Target, MbtH protein: MPTTHQVLVNDEEQYALYPAARGVPDGWTPAGFSGSEDECVAHVDAHWTDTRPRSVRDATAAPRAAAGAGEGA

Starting binder, a nanobody (VHH) of 125 residues: QVQLQESGGGLVQAGGSLRLSCTTSGFSFILLRMSWFRQAPGEEREFVGAIRVRRGIIDYADSVKGRFTISRDNAKNTFYLQMNSLKTEDTAVYYCAALVLIRLGDDYYTPREYWGQGTQVTVSS

The two are predicted to dock like this:
Amino acid sequence: MPTTHQVLVNDEEQYALYPAARGVPDGWTPAGFSGSEDECVAHVDAHWTDTRPRSVRDATAAPRAAAGAGEGA
Amino acid sequence: QVQLQESGGGLVQAGGSLRLSCTTSGFSFILLRMSWFRQAPGEEREFVGAIRVRRGIIDYADSVKGRFTISRDNAKNTFYLQMNSLKTEDTAVYYCAALVLIRLGDDYYTPREYWGQGTQVTVSS
Repeated sequence: MPTTHQVLVNDEEQYALYPAARGVPDGWTPAGFSGSEDECVAHVDAHWTDTRPRSVRDATAAPRAAAGAGEGA
Repeated sequence: QVQLQESGGGLVQAGGSLRLSCTTSGFSFILLRMSWFRQAPGEEREFVGAIRVRRGIIDYADSVKGRFTISRDNAKNTFYLQMNSLKTEDTAVYYCAALVLIRLGDDYYTPREYWGQGTQVTVSS
């Protein structure tokens, strides 16, 4: 299949698909993969293993007693 | 929009089994991961297990490994949590959660997480 999409990543390490030929929107950075829609989905599935936002992961790793951050959301 | 519906909860004796279902509906989305969580009264929501839909890789929490099994039907819109050898500590509201790429506009997909409303599982001794 022809290349139609690029994979983007944000500063929360969340992933998106965007048209390959367009400039990258504010708040997103190229993840370094482009391909068909299906190929880009497979890339995201393989690389996005911890789906919690990065800020939540970082707060959970800090030496804090509070455990109010939910596993969901 | 994506909607999730859990079903299959109920009252069961310890040592028994239940099968929960999570059905997705909606349009213009790609499902990446389906997860199960549970929450007992006064406790934090606890991860139970998840399937990475495209690769079929399944992960379980240690507390349920060997007793619970995640599967899906061939239509790919219903996911199951088979719970065997149930214990009283498995009593909780069980939730399914979907991580999706949702289509905005013609060619833009953005990540979203959707949650079901939950289904009560009660394990009596």

The site combined a helical face of the target, running from Glu37 to Ala46 and carrying the acids Glu37, Asp38 and Asp45, with a strand from Gln14 to Pro19 and loop residues including Trp28, Trp48 and Thr51. In the starting model, the nanobody's CDR2 lay against the helix, CDR1 reached the helix and the loop after it, and CDR3 covered the strand and both tryptophans. Numbering is sequential along each chain and follows no antibody scheme.

Every structure here was computed, and every gain, loss or tie is an estimate rather than a measurement. Each step made one edit to the current lead, the best design up to that point, and was judged against it.

The first edit, tyrosine 109 to arginine in CDR3, was predicted to weaken binding. The tyrosine had made a backbone-to-backbone hydrogen bond with target Leu17, rested against Leu17 and Glu37, and hydrogen-bonded to Glu37. Arginine might seem a natural partner for that acid, but the calculation found no reliable way to dock the variant.

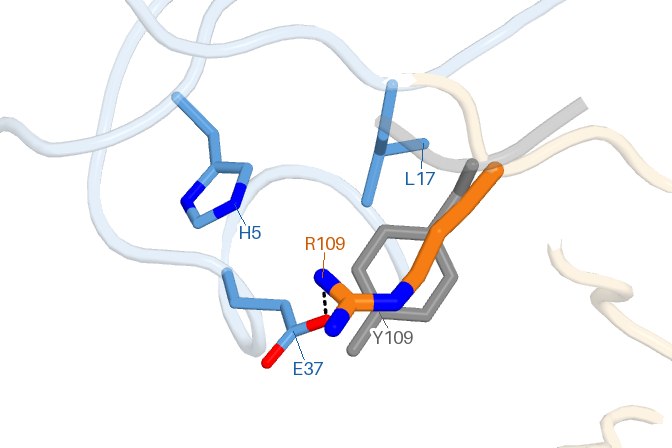
Tyrosine 109 to arginine, with the old side chain in gray, the new one in orange, and target His5, Leu17 and Glu37 in blue. Only one of the repeated predictions is pictured each time, with dashes for its possible hydrogen bonds; only those that persist from model to model count as bonds in the text.

Changing aspartate 107 to asparagine, also in CDR3, left predicted binding about the same, and the edit was not kept. The backbone hydrogen bond to target His5 survived, as one might expect of a main-chain contact, and the added packing against His5 brought no evident benefit.

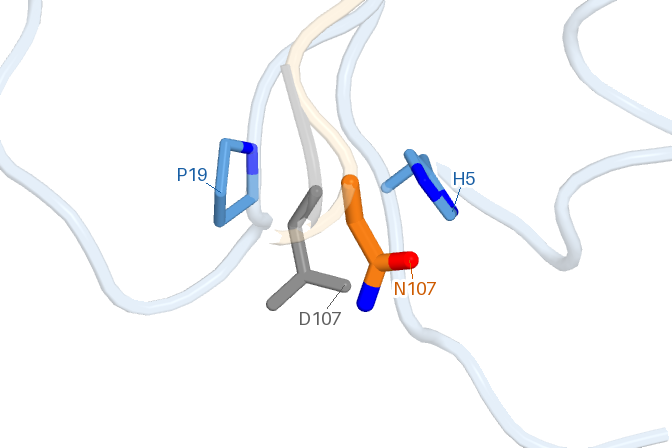
Aspartate 107 to asparagine, beside target His5 and Pro19.

Next door, tyrosine 108 to leucine ranked higher and became the current lead. Tyrosine had leaned on target Tyr18, whereas leucine reached both Tyr18 and Trp28, suggesting that a branched aliphatic group fitted these rings better. Binder Asp107 also gained a salt bridge to target Arg22, while binder Tyr109 let go of target Glu37, so the benefit may not have been purely local.

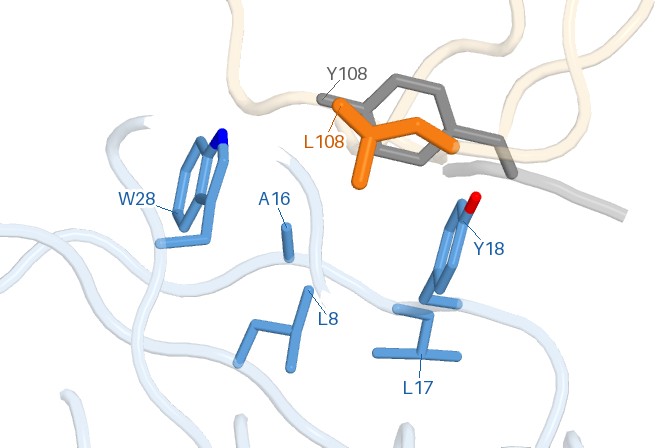
Tyrosine 108 to leucine, among target Leu8, Ala16, Leu17, Tyr18 and Trp28.

Leucine 99 to histidine, early in CDR3, was disfavored by the calculation. Leucine had sat against target Trp48 and Thr51. Histidine kept Thr51 and hydrogen-bonded to it but lost Trp48, and the binder shifted, shedding contacts with target Glu37 and Asp45. The polar bond apparently could not repay the lost hydrophobic packing.

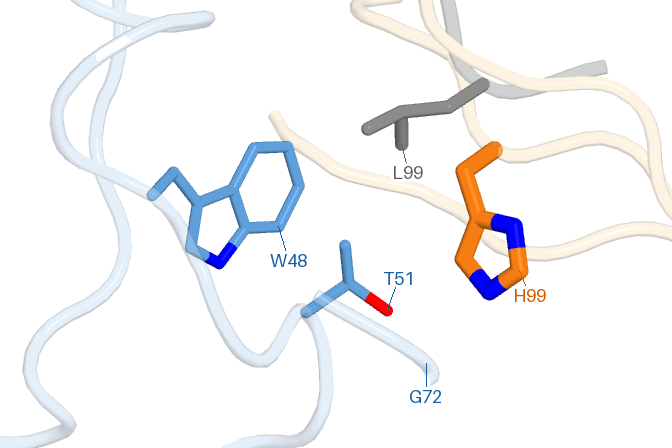
Leucine 99 to histidine, with target Trp48, Thr51 and Gly72.

With tyrosine 109 changed to proline, predicted binding was far weaker, and no dependable complex emerged. Proline lacks an amide hydrogen and constrains the main chain, which could spoil the pairing with target Leu17. Since arginine had also fared poorly, the tyrosine ring probably mattered as well.

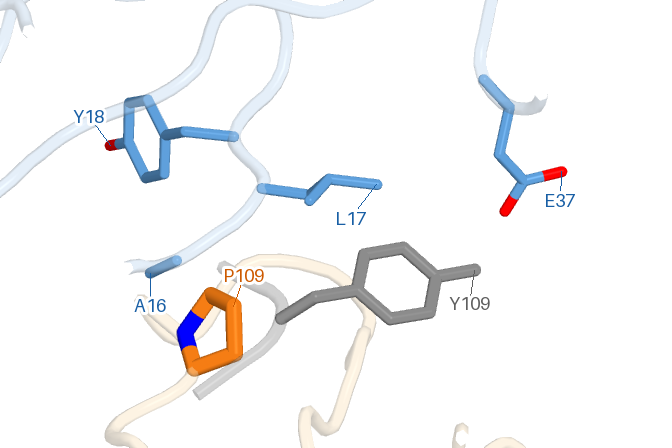
Tyrosine 109 to proline, near target Ala16, Leu17, Tyr18 and Glu37.

In CDR2, arginine 52 to tyrosine ranked lower. The arginine had only grazed target Asp45, Ala46 and Thr49, and the ring settled against Asp45. Several contacts appeared elsewhere, including a salt bridge from binder Arg55 to that aspartate, but binder Arg54 lost its packing against target Ala42 and Asp45. This mixed exchange did not clearly explain the result.

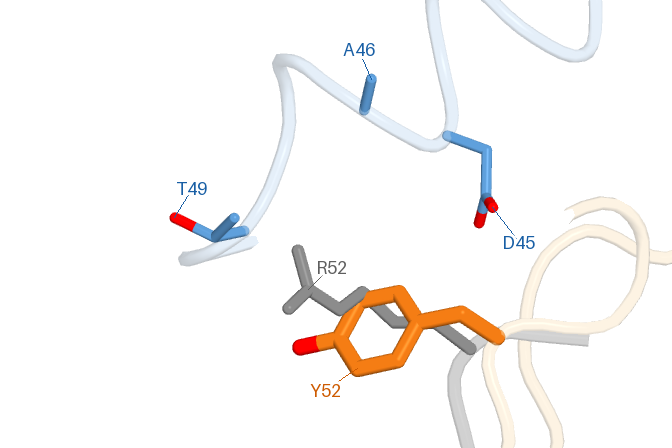
Arginine 52 to tyrosine, facing target Asp45, Ala46 and Thr49.

Aspartate 107 to leucine was expected to reduce affinity. Leucine stayed against target Pro19 and touched Arg22 but could not keep the salt bridge, and binder Arg55 lost a backbone hydrogen bond with target Asp45. A bulky nonpolar group may have been a poor neighbor for the target's charged arginine.

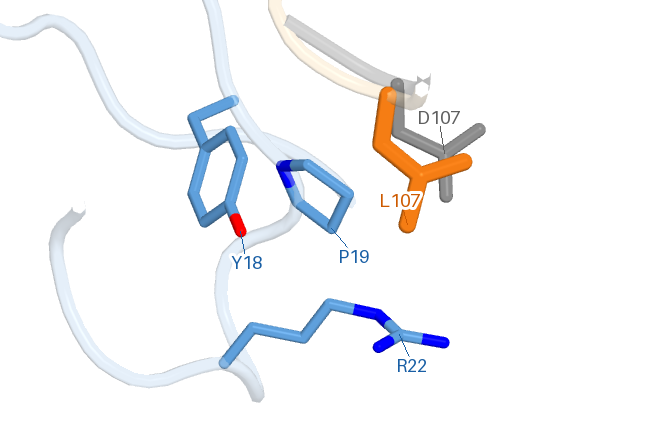
Aspartate 107 to leucine, alongside target Tyr18, Pro19 and Arg22.

Leucine 99 to tyrosine was predicted to weaken binding. Like histidine, tyrosine held on to target Thr51, lost Trp48 and displaced the binder, this time loosening the grip of binder Arg54 and Arg55 on the helix. The shared pattern suggested that leucine's shape suited this spot better than a flat ring did.

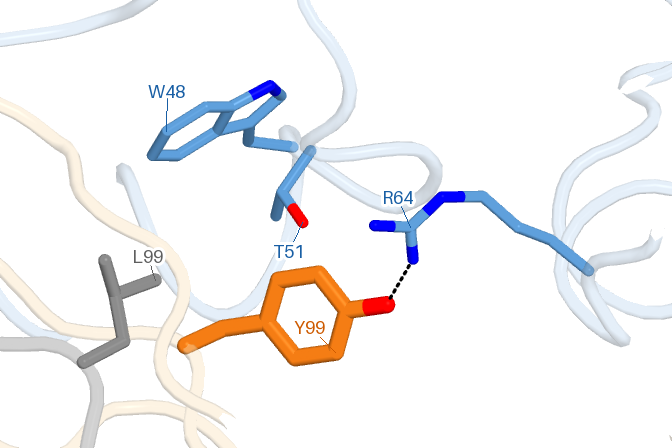
Leucine 99 to tyrosine, with target Trp48, Thr51 and Arg64.

A charge reversal in CDR1, arginine 33 to glutamate, was predicted to strengthen binding and was carried forward. Arginine had hydrogen-bonded to the backbone of target Thr49; glutamate instead lay against Thr51 and hydrogen-bonded to it. Meanwhile binder Arg52 gained a salt bridge to target Asp45 and hydrogen bonds to the backbones of Asp45 and Trp48. Removing a nearby positive charge plausibly let Arg52 settle, outweighing the helix contacts lost by binder Ile30 and Arg55.

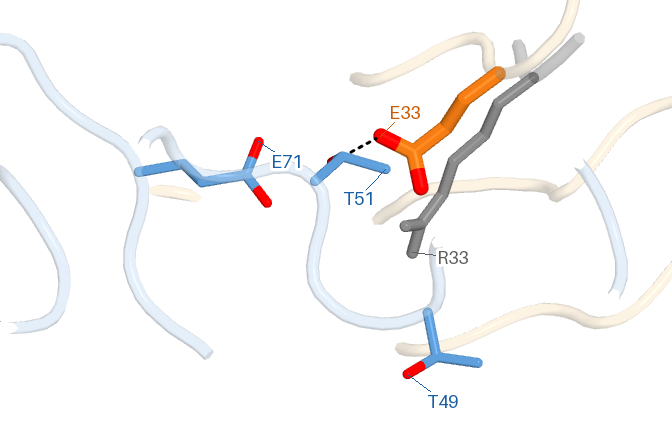
Arginine 33 to glutamate, near target Thr49, Thr51 and Glu71.

The adjacent edit, leucine 32 to valine, was favored by the calculation and joined the current lead. Leucine had touched target Trp48, while the shorter valine made no lasting contact with the target. The contacts therefore offered no explanation for the gain.

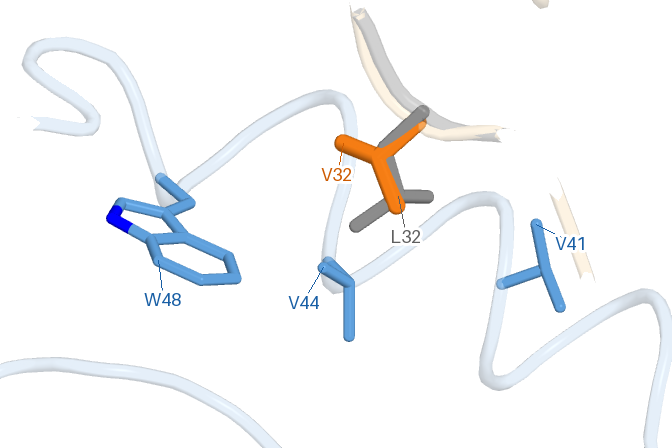
Leucine 32 to valine, opposite target Val41, Val44 and Trp48.

Back in CDR3, proline 111 to leucine ranked far lower. Proline had nestled among target Gln14, Tyr15, Trp28 and Trp48, and leucine retained only Trp48. The binder moved, picking up some packing elsewhere but pulling its Glu33 and Leu99 away from target Thr51. Proline's compact ring often sits well against aromatic faces, and here it probably also held the loop in shape.

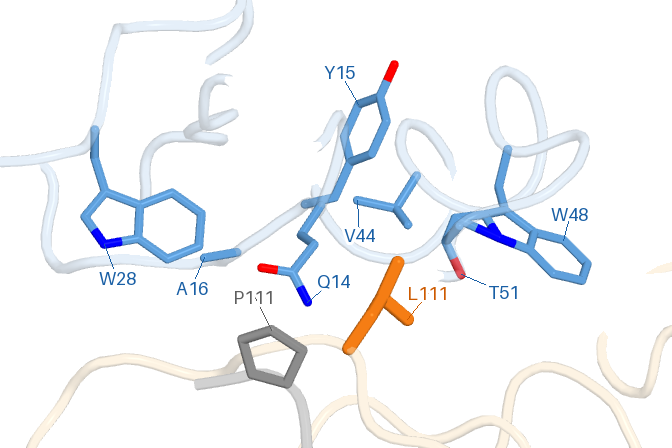
Proline 111 to leucine, among target residues including Gln14, Tyr15, Trp28 and Trp48.

Proline 111 to methionine was expected to reduce affinity sharply. The variant could not be placed on the target with confidence, so there were no new contacts to interpret. A flexible hydrophobic chain seemed no substitute for the ring.

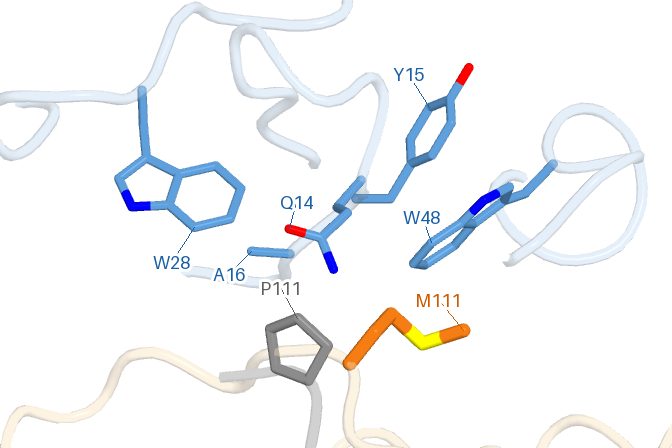
Proline 111 to methionine, with target Gln14, Tyr15, Ala16, Trp28 and Trp48.

Arginine 55 to lysine in CDR2 ranked about level with the current lead, which stayed in place. Lysine still touched target Asp45 but lacked arginine's salt bridge and its hydrogen bond to that residue's backbone, and binder Arg54 slipped off target Val41. Those interactions apparently added little on balance.

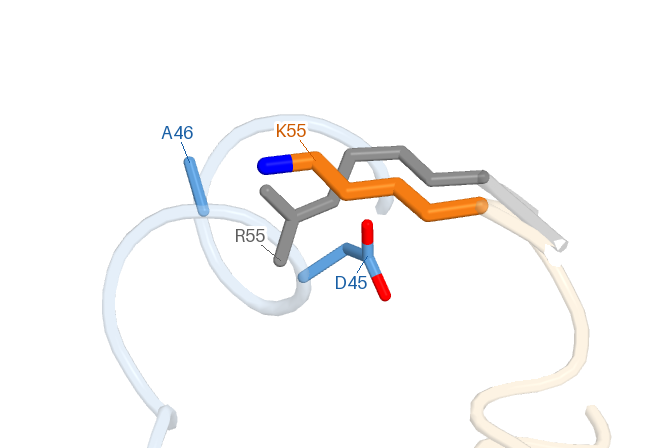
Arginine 55 to lysine, beside target Asp45 and Ala46.

Predicted binding was much weaker after the edit of glutamate 33 to leucine. Leucine preserved the packing against target Thr51 but could not hydrogen-bond to it. Binder Arg52 gained a bond to the backbone of target Thr49, while binder Arg55 and Tyr109 lost bonds they had by then recovered with target Asp45 and Glu37, respectively. The glutamate's value thus seemed to lie in its carboxylate more than its bulk.

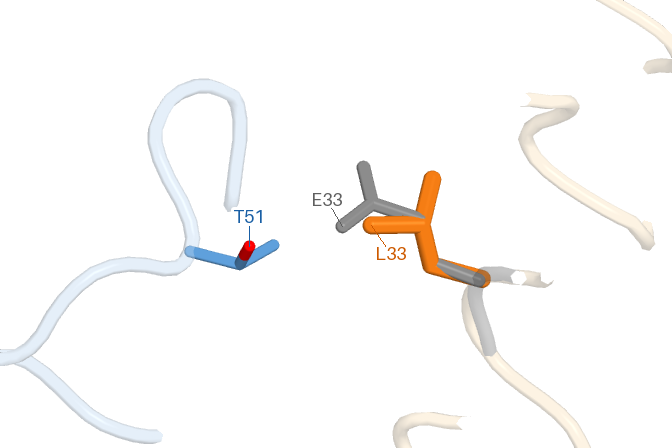
Glutamate 33 to leucine, next to target Thr51.

Isoleucine 30 to serine in CDR1 was strongly disfavored by the calculation. In the current lead, isoleucine covered target Glu37 and Val41. Serine scarcely reached Val41, and binder Arg55 lost its bond to the backbone of target Asp45. A small polar group presumably left this hydrophobic patch of the helix uncovered.

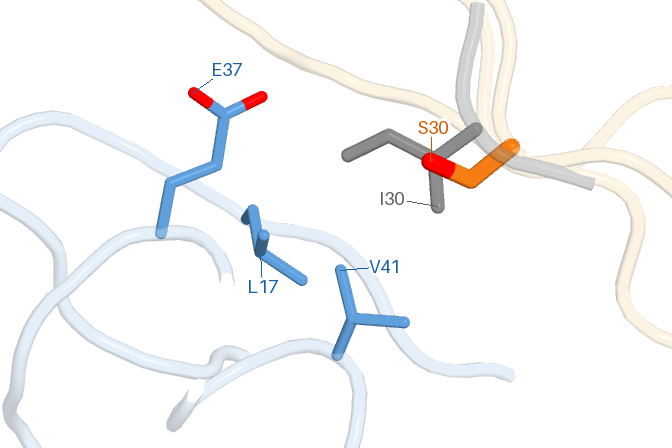
Isoleucine 30 to serine, near target Leu17, Glu37 and Val41.

Proline 111 to arginine was predicted to weaken binding greatly, and it gave no trustworthy binding geometry. Together with leucine and methionine, this suggested that the space by the target's tryptophans called for proline's compact shape, whether the alternative was greasy or charged.

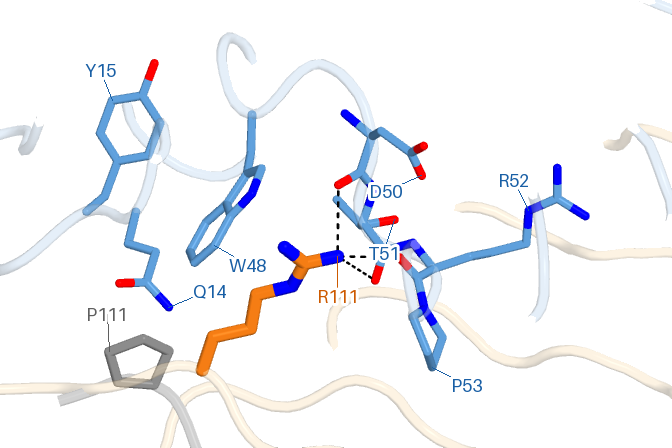
Proline 111 to arginine, with target residues including Gln14, Tyr15, Trp48 and Thr51.

Aspartate 107 to glycine was expected to enhance affinity and was kept. Glycine gave up the salt bridge to target Arg22 and only brushed Leu17, Tyr18 and Pro19, but neighboring binder Asp106 gained a backbone hydrogen bond with Arg22. With asparagine neutral and leucine unfavorable in earlier leads, a reasonable inference was that the charge was dispensable and that glycine's freedom let the loop approach differently.

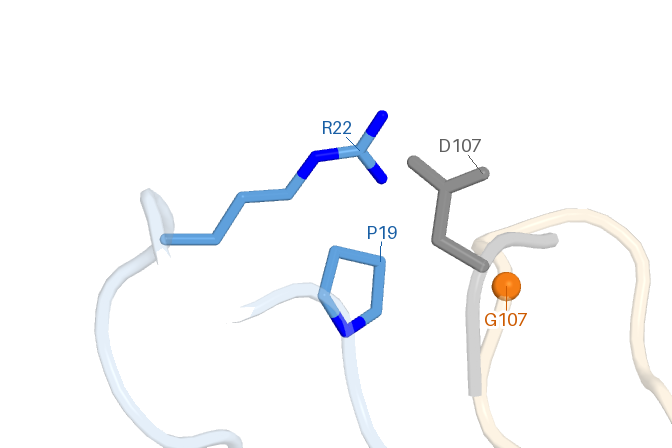
Aspartate 107 to glycine, beside target Pro19 and Arg22.

That step produced the best design overall, which ranked far above the start and had a confidently predicted interface. It carried leucine 32 to valine, arginine 33 to glutamate, aspartate 107 to glycine and tyrosine 108 to leucine.

Final binder: QVQLQESGGGLVQAGGSLRLSCTTSGFSFILVEMSWFRQAPGEEREFVGAIRVRRGIIDYADSVKGRFTISRDNAKNTFYLQMNSLKTEDTAVYYCAALVLIRLGDGLYTPREYWGQGTQVTVSS

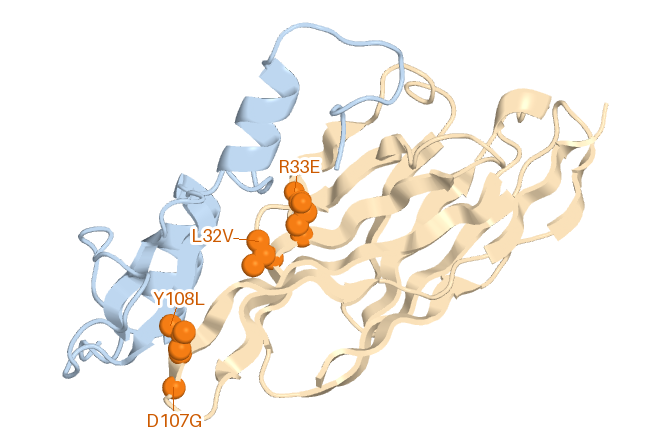
The final complex, with the target in pale blue, the binder in pale orange, and side chains that differ from the start as orange spheres.

Against this target, the predictions favored a CDR3 with closely fitted, largely nonpolar side chains: binder Pro111 against target Trp28 and Trp48, Leu99 against target Trp48 and Thr51, Leu108 on target Tyr18, and Tyr109 paired with the target strand at Leu17. In CDR1 they favored hydrophobic Ile30 over target Val41 and a carboxylate at position 33 for target Thr51. The CDR2 arginines answered the acidic helix, with Arg54 at target Asp38 and Arg52 and Arg55 at target Asp45, although lysine served about equally at 55. Smaller residues were preferred at binder positions 32 and 107, even at the cost of direct contacts. The calculations argued against replacing the binder's Pro111 or Tyr109, putting aromatic rings at 99 or 52, placing leucine at 33 or 107, or trading Ile30 for a small polar side chain.